# Fitting a nanobody to a bacterial UPF0033 domain

How do we cover a greasy patch of protein without stranding the charges around it? Our target, a bacterial UPF0033 domain-containing protein, poses that problem. Its helices and loops present nonpolar side chains beside acidic and basic ones, which give up their water reluctantly.

Here is the target: MSTQSLQAPALTLDLKGLLCPMPIVKIAQAIKKVNVGDMVEATATDPGVLADIPAWARTSGNEVVTLERQDKLIRFVVRRLK

And here is our starting nanobody: DVQLVESGGGLVQAGGSLRLSCAASGFTTDILSSYWGRQAPGKGREWVSGIEPETGIAAYASSVKGRFTISRDNAKNTLYLQMNNLKPEDTALYYCAKLVDYDTGEVYWGQGTQVTVSS

Folding the sequences together gives this model.
Amino acid sequence: MSTQSLQAPALTLDLKGLLCPMPIVKIAQAIKKVNVGDMVEATATDPGVLADIPAWARTSGNEVVTLERQDKLIRFVVRRLK
Amino acid sequence: DVQLVESGGGLVQAGGSLRLSCAASGFTTDILSSYWGRQAPGKGREWVSGIEPETGIAAYASSVKGRFTISRDNAKNTLYLQMNNLKPEDTALYYCAKLVDYDTGEVYWGQGTQVTVSS
């Protein structure tokens, strides 16, 4: 059964203005502070997150729920899976 | 000793091409992210392109998409950046970087290779 989650993220981070690799470092630290199944939402402006967030999720075993760019703003949501 | 050595920079006319290389050696830990950045005189550092180490999925800054291509040769531990249709605004010190620890943010940097694009 597939449902699109409407649950609020457990943490929301403002990473605007941070340059790579700082957004991914902040996400990696934040994911450890939430429960398995919880989501962390973030906003960023460094386009490096477009590569780094999927790479991080793959190597850490976590999920990218959304990753979208509008102009210079990038919003993403990741879910802790383990 | 961990080393990242960039090469392939130089002076080139607008519209021209260069291929940058970044040779890596001495790493004893897994590489979590590999990317190219650049820094123009008097400006902050700008992320240019990155590549996911297992899948090879690439991403690009909007200013270079369609003109630059990142690639790798895992057998040689070498990261490449093919730069086509170069513009004067591409003039910068280009450096490669490899992230090795998500928790601490530990990154190894090369010294950089200069790219100068004349009009």
């Amino acid at each position: 059964m597939s449902t699109q989650s409407l649950q609020a993220p457990a943490l929301t981070l403002d990473l605007k203005g941070l340059l790579c690799p700082m957004p991914i470092v902040k996400i990696a630290q934040a994911i450890k502070k939430v429960n398995v199944g919880d989501m962390v939402e973030a906003t960023a402006t460094d386009p490096g997150v477009l590569a780094d967030i999927p790479a991080w999720a793959r190597t850490s075993g976590n999920e990218v729920v959304t990753l979208e760019r509008q102009d210079k703003l990038i919003r993403f949501v990741v879910r802790r899976l383990k | 000793d961990v080393q990242l050595v960039e090469s392939g920079g130089g002076l080139v006319q607008a519209g021209g091409s260069l291929r940058l290389s970044c040779a890596a050696s001495g790493f004893t830990t897994d590489i979590l992210s590999s990317y190219w950045g650049r820094q123009a005189p008097g400006k902050g550092r700008e992320w240019v392109s990155g590549i996911e180490p297992e899948t090879g999925i690439a991403a690009y800054a909007s200013s270079v998409k369609g003109r630059f291509t990142i690639s790798r040769d895992n057998a040689k531990n070498t990261l490449y950046l093919q730069m086509n249709n170069l513009k004067p605004e591409d003039t910068a010190l280009y450096y490669c970087a490899k992230l090795v620890d998500y928790d601490t943010g530990e990154v190894y940097w090369g010294q950089g290779t200069q790219v100068t694009v004349s009009s």

Residues are numbered sequentially along each chain, with no antibody numbering scheme. All the structures and binding outcomes we discuss come from computation, and none from measurement.

At the start, the binder's CDR3 lies against target Pro21, Ile24 and Trp56, while CDR2 meets target Leu50, Ala51, Ala55 and Arg58. Framework Trp47 covers target Cys20, Pro47 and Gly48. Each candidate is built from the best design so far, the incumbent, and compared with it.

## E52D

Binder Glu52, in CDR2, rests on target Ala55 and forms a salt bridge with Arg58. Aspartate keeps the charge but is a carbon shorter.

The predicted effect is negative, and the incumbent stays. The candidate cannot be placed reliably on the target, so we can only guess that reach matters in this particular setting.

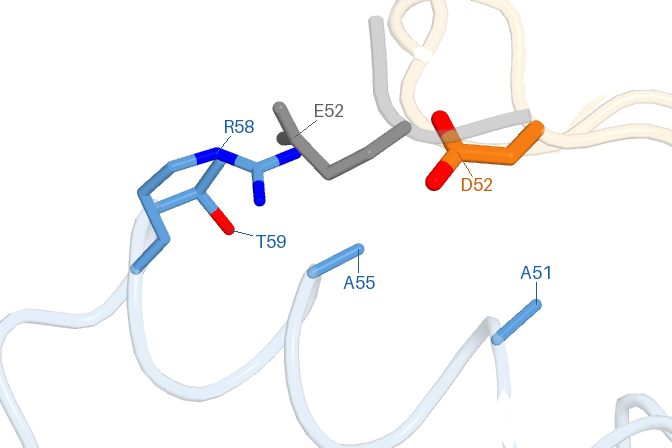
E52D near target Ala51, Ala55, Arg58 and Thr59, with the old side chain gray, the new one orange and target residues blue. Dashes in these pictures mark polar contacts in a single prediction; the text follows the consensus of the predictions, so the two can differ.

## Y102W

In CDR3, Tyr102 lies against target Ile24, Ala28 and Trp56. What does a larger aromatic do?

It brings a large predicted gain, and this candidate becomes the incumbent. Trp102 contacts target Ile24, Asp52, Ala55 and Trp56 and hydrogen-bonds to Thr59. A backbone hydrogen bond appears between binder Tyr60 and target Arg69, while one between binder Asp103 and target Gln29 goes. The indole probably suits this spot by combining a broad face with a hydrogen-bond donor.

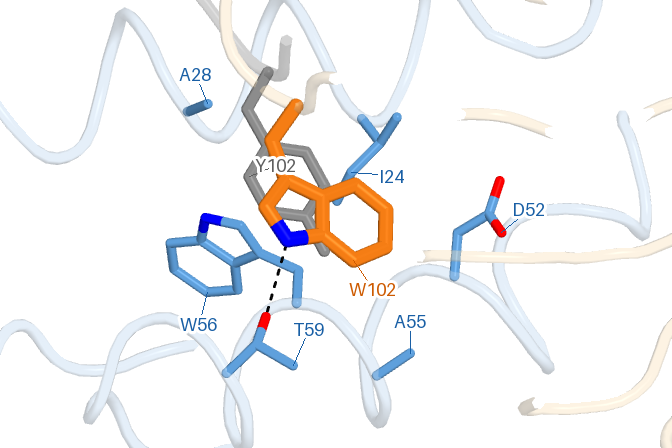
Y102W among target Ile24, Ala28, Asp52, Ala55, Trp56 and Thr59.

## A59V/V107T

Ala59 in CDR2 touches target Leu50 and Ala51, and Val107 in CDR3 sits on target Pro21.

The pair comes out ahead in the prediction, and both changes carry forward. Val59 keeps the same partners, while Thr107 only grazes the proline. Valine may fill its nonpolar niche better, but this candidate cannot divide the credit.

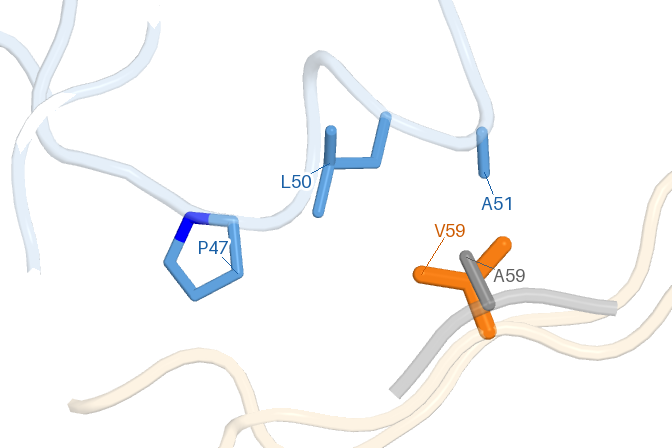
A59V beside target Pro47, Leu50 and Ala51.

## W102I

Binder Trp102 spans target Ile24, Asp52, Ala55 and Trp56 and bonds to Thr59. Isoleucine offers a branched hydrocarbon instead.

The predicted loss is large, and no trustworthy arrangement of the complex emerges. Greasiness alone seems a poor substitute for a wide ring with a polar group.

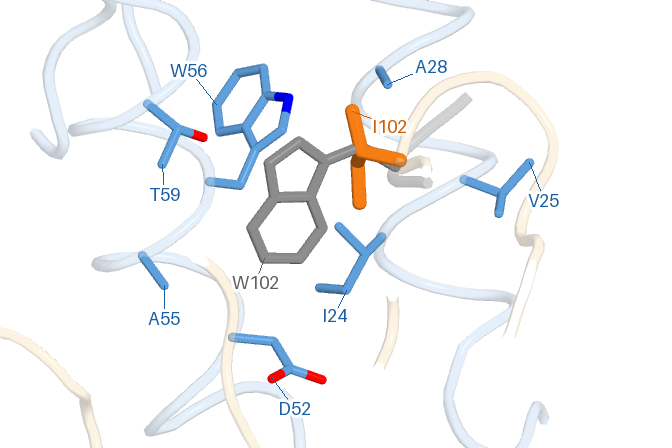
W102I with target Ile24, Asp52, Ala55, Trp56 and Thr59.

## S33Y/W102Y

Ser33 in CDR1 hydrogen-bonds to target Asp52, which binder Trp102 also touches. Both become tyrosine.

This candidate is predicted to bind much more weakly. Tyr33 leans on target Ala51 and Asp52 without that hydrogen bond, and Tyr102 reaches target Ile24, Trp56 and Thr59. Binder Glu54 also loses a salt bridge to target Arg58. Either change could contribute.

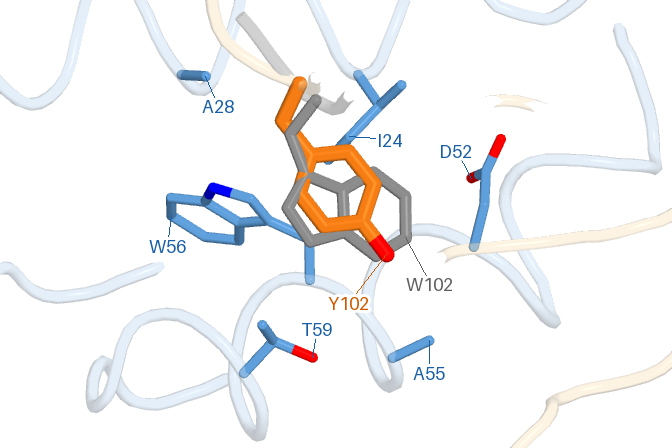
W102Y amid target Ile24, Asp52, Trp56 and Thr59.

## E52N/W102Y

Binder Glu52, paired with target Arg58, becomes a neutral amide. Binder Trp102, bonded to target Thr59, becomes tyrosine.

The combination falls far behind in the prediction. Asn52 merely brushes target Ala55, and Tyr102 holds only target Ile24 and Trp56. Hydrogen bonds gained elsewhere, including one from binder Tyr35 to the target Cys20 backbone, apparently cannot offset the missing salt bridge and smaller ring together.

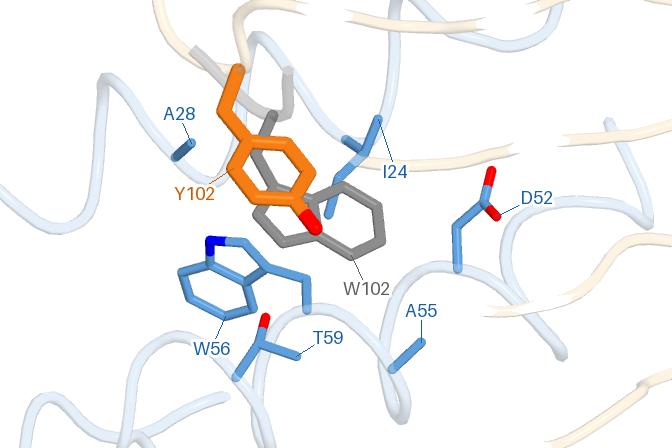
W102Y alongside target Ile24, Ala55, Trp56 and Thr59.

## T55D/G105T

Both residues are at the fringe of the interface: Thr55 in CDR2 skims target Arg58, and Gly105 in CDR3 skims target Pro21 and Val25.

The predicted effect is strongly negative. With no dependable placement of the binder, we have no contacts to tell us which change is responsible.

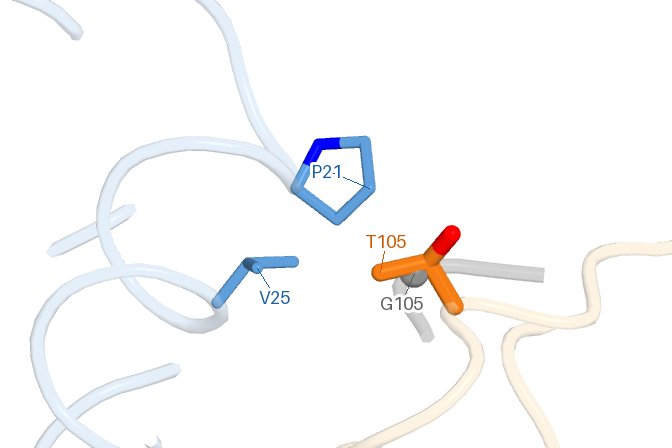
G105T next to target Pro21 and Val25.

## E52F/T55W

Now two aromatics enter CDR2, replacing Glu52, which pairs with target Arg58, and Thr55, which lightly touches it.

We see a large predicted loss, and the binding geometry is uncertain. Lost charge, added bulk or both could be the cause.

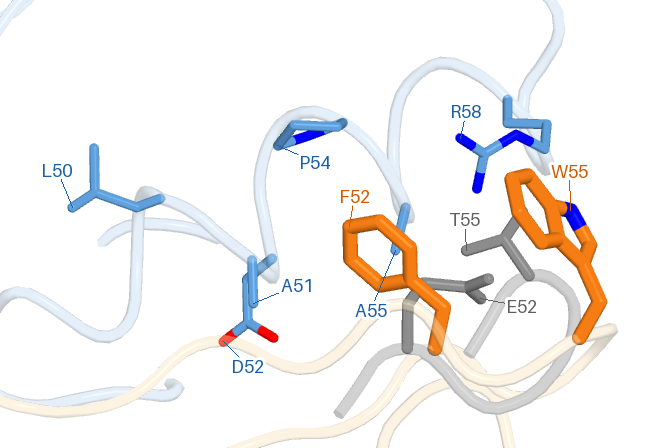
E52F/T55W near target Ala51, Pro54, Ala55 and Arg58.

## T55D

Here binder Thr55, in marginal contact with target Arg58, becomes aspartate on its own.

The prediction is essentially level, so the incumbent stays. Asp55 finds no lasting partner, despite the nearby positive charge. This suggests that the loss with T55D/G105T came from replacing the glycine, or from the combination.

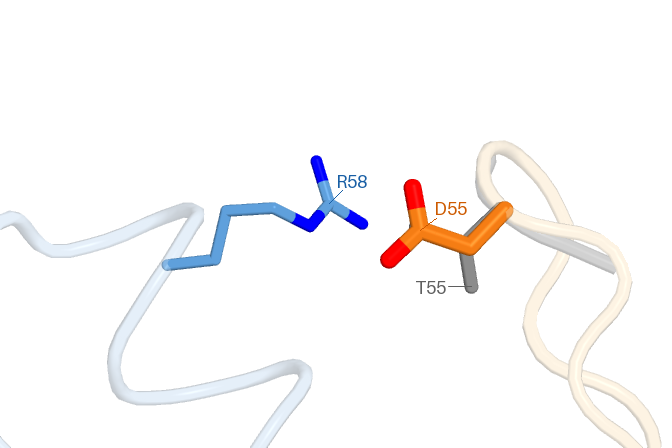
T55D beside target Arg58.

## E52N/V59A

Both changes fall in CDR2, where Glu52 meets target Ala55 and Arg58, and Val59 covers target Leu50 and Ala51.

Much weaker binding is predicted. The salt bridge is gone, both new side chains make only glancing contact, and binder Arg45 leaves target Leu19. The loop probably loses charge pairing and packing at once.

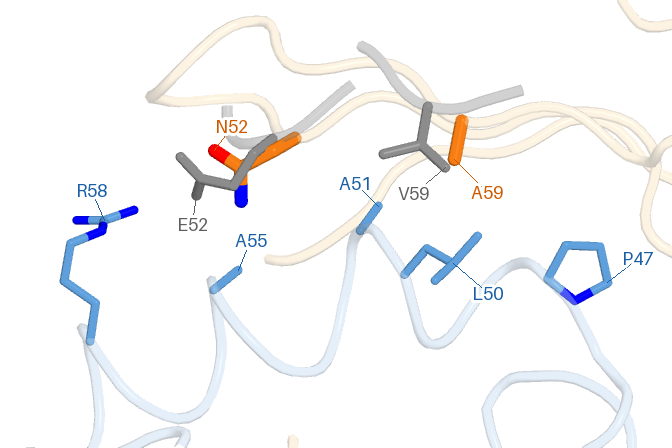
E52N/V59A with target Pro47, Leu50, Ala51, Ala55 and Arg58.

## E52P/G105L

Proline replaces binder Glu52, the partner of target Arg58. Leucine replaces binder Gly105, which just reaches target Pro21 and Val25.

This candidate comes out far behind in the prediction, without a credible bound structure. Proline removes a charge and restricts the backbone, while leucine demands room, and either might disturb its loop.

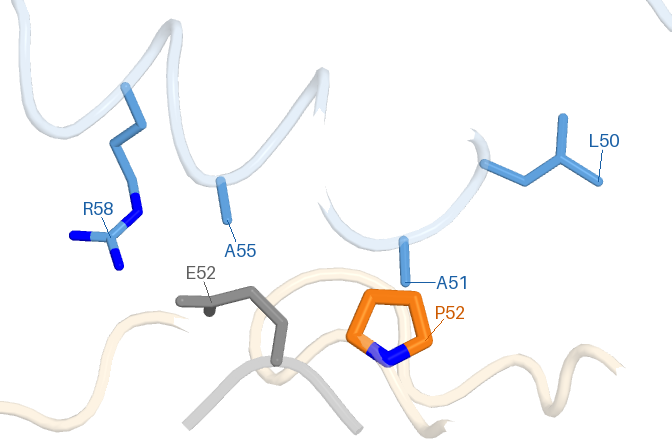
E52P near target Leu50, Ala51, Ala55 and Arg58.

## T55L

Binder Thr55, at the edge of target Arg58, trades its small polar side chain for a larger nonpolar one.

The predicted effect is neutral, and the change is not kept. Leu55 does settle against the arginine, but the bond from binder Tyr60 to target Arg69 disappears. An added contact need not mean a better design.

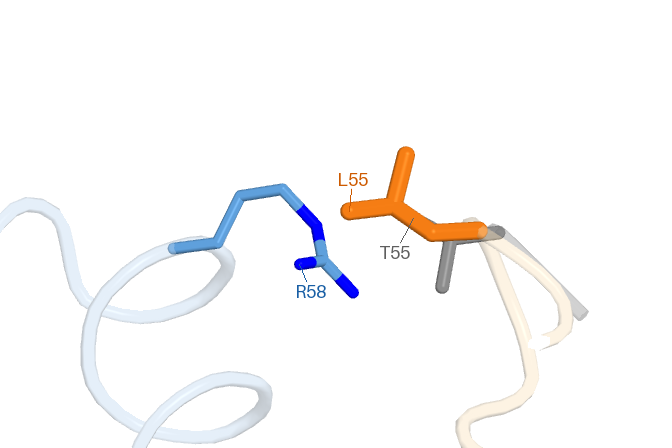
T55L next to target Arg58.

## G105D

Binder Gly105, in faint contact with target Pro21 and Val25, now acquires an acidic side chain.

The result is a large predicted loss. Asp105 scarcely meets target Met22 and Val25, and binder Tyr60 loses its bond to target Arg69. Since candidates carrying threonine or leucine here also fare badly, the loop may need glycine's small size or backbone freedom.

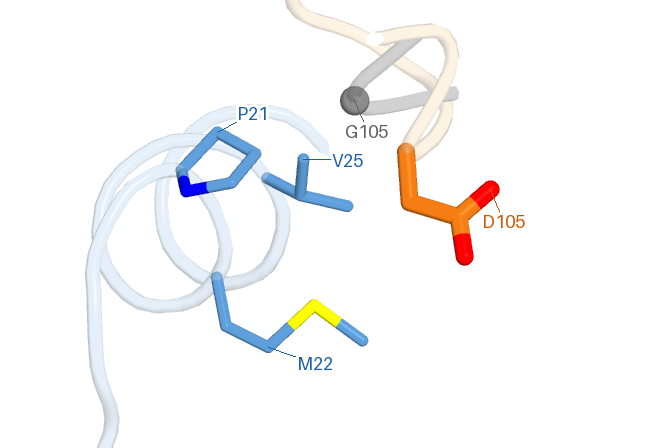
G105D beside target Pro21, Met22 and Val25.

## L99F

Leu99 in CDR3 rests on target Pro21. Phenylalanine puts a flat ring in its place.

The predicted effect is sharply negative. Yet Phe99 touches more of the target: Cys20, Pro21, Ile24 and Asp52. Notice, though, that binder Trp102 loses contact with target Asp52. The new ring may be crowding the tryptophan.

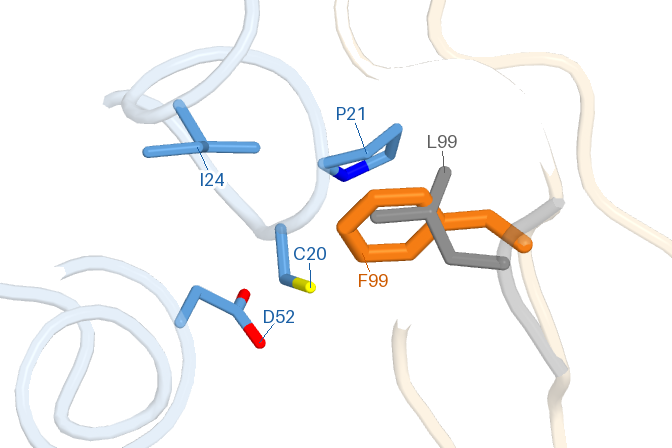
L99F among target Cys20, Pro21, Ile24 and Asp52.

## V59I/G105L

Two binder residues grow: Val59, which lies on target Leu50 and Ala51, and Gly105, which grazes target Pro21 and Val25.

The candidate is predicted to bind far more weakly. Both new side chains nestle against those same neighbors, but binder Arg45, Leu99 and Asp103 lose their respective contacts with target Leu19, Pro21 and Lys32. Added bulk may displace CDR3. That fits the other glycine replacements, although neither change is isolated here.

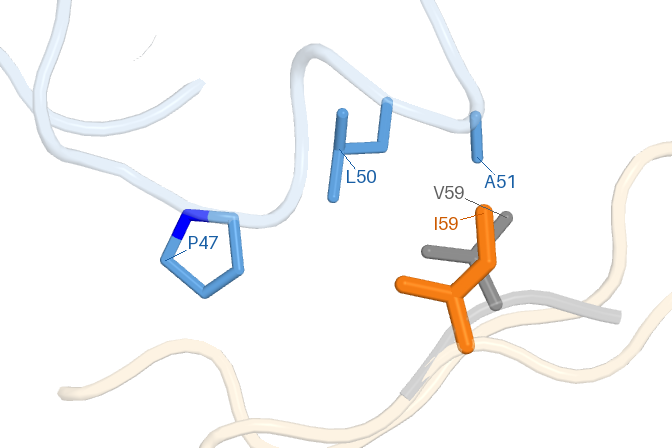
V59I near target Pro47, Leu50 and Ala51.

## L32W

Over in CDR1, Leu32 hardly reaches target Ala55. Tryptophan extends farther.

It comes out behind in the prediction. Trp32 makes contact with target Thr59, and the contacts alone do not explain the loss.

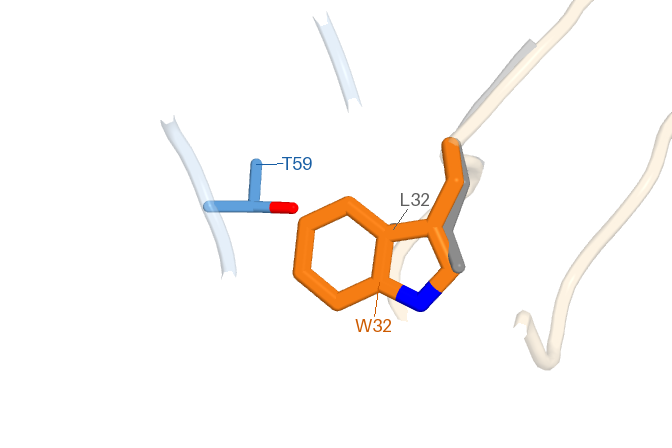
L32W beside target Thr59.

## E52D

Binder Glu52 still touches target Ala55 and pairs with Arg58. This time aspartate enters a design carrying Val59, Trp102 and Thr107.

The candidate is predicted to bind more tightly and becomes the incumbent. Binder Asp52 gives up the alanine contact but keeps the salt bridge, and binder Thr55 now presses against target Arg58. Recall that the same change is unfavorable in the starting design. Perhaps the intervening changes seat the binder so that a shorter acid fits.

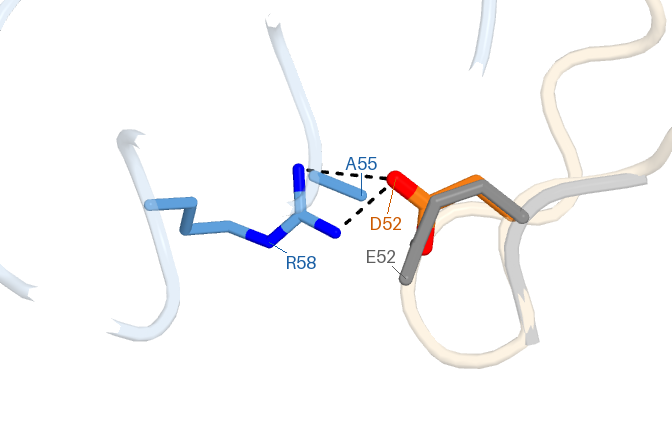
E52D with target Ala55 and Arg58.

## W102Y

Binder Trp102 contacts target Ile24, Asp52, Ala55 and Trp56 and bonds to Thr59. Tyrosine now replaces it with no accompanying change.

The predicted effect is negative, so tryptophan stays. Tyr102 touches target Ile24, Trp56 and Thr59 and hydrogen-bonds to the Trp56 backbone, but misses target Asp52 and Ala55. Binder Thr55 also eases off target Arg58. The smaller ring probably covers this surface less completely.

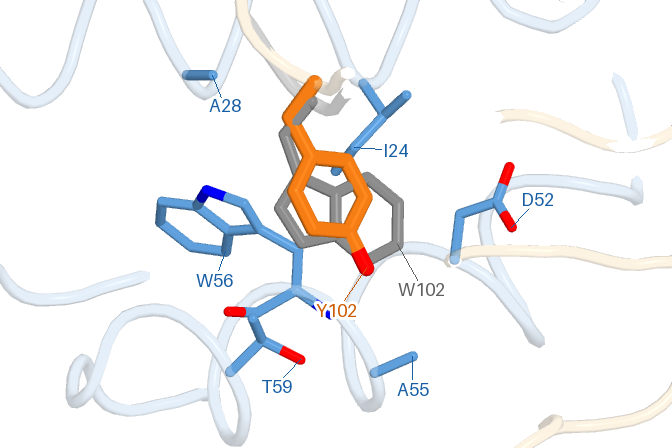
W102Y among target Ile24, Asp52, Ala55, Trp56 and Thr59.

## E52D/A59V/Y102W/V107T

The best design overall carries these four changes. It comes out far ahead of the start in the prediction, with a confidently modelled interface.

Its sequence is: DVQLVESGGGLVQAGGSLRLSCAASGFTTDILSSYWGRQAPGKGREWVSGIDPETGIAVYASSVKGRFTISRDNAKNTLYLQMNNLKPEDTALYYCAKLVDWDTGETYWGQGTQVTVSS

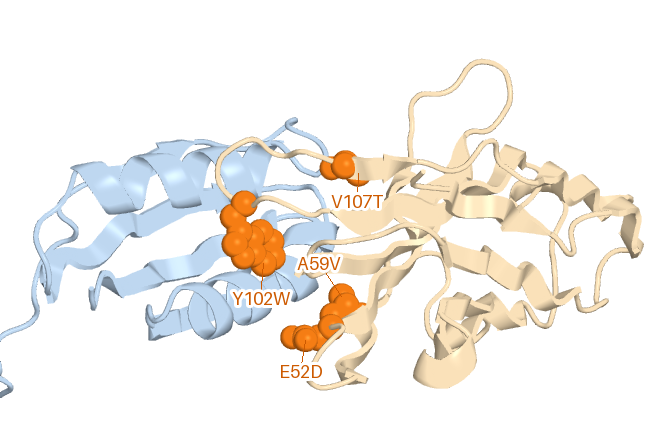
The whole final complex, with the target pale blue, the binder pale orange and side chains that differ from the start as orange spheres.

So what does this target want? Most clearly, the predictions favor tryptophan at binder position 102, spanning target Ile24 and Trp56 and bonding to Thr59. They also favor an acid at binder position 52 facing target Arg58, with aspartate preferred once the other changes are present. Binder Val59, against target Leu50 and Ala51, is favored together with binder Thr107.

Around these, binder Trp47 and Leu99 cover the target's loops. Binder Ser33, Glu54 and Asp103 give polar partners to target Asp52, Arg58 and Lys32, respectively, though none is varied alone. Binder position 55 tolerates aspartate or leucine without benefit.

The predictions argue against replacing binder Gly105, putting phenylalanine at 99 or tryptophan at 32, or shrinking the side chain at 102. Every candidate lacking the acid at binder position 52 also falls behind, always with a second change present. What they favor is one broad ring on the helices, compact neighbors around it, and a partner for each nearby charge.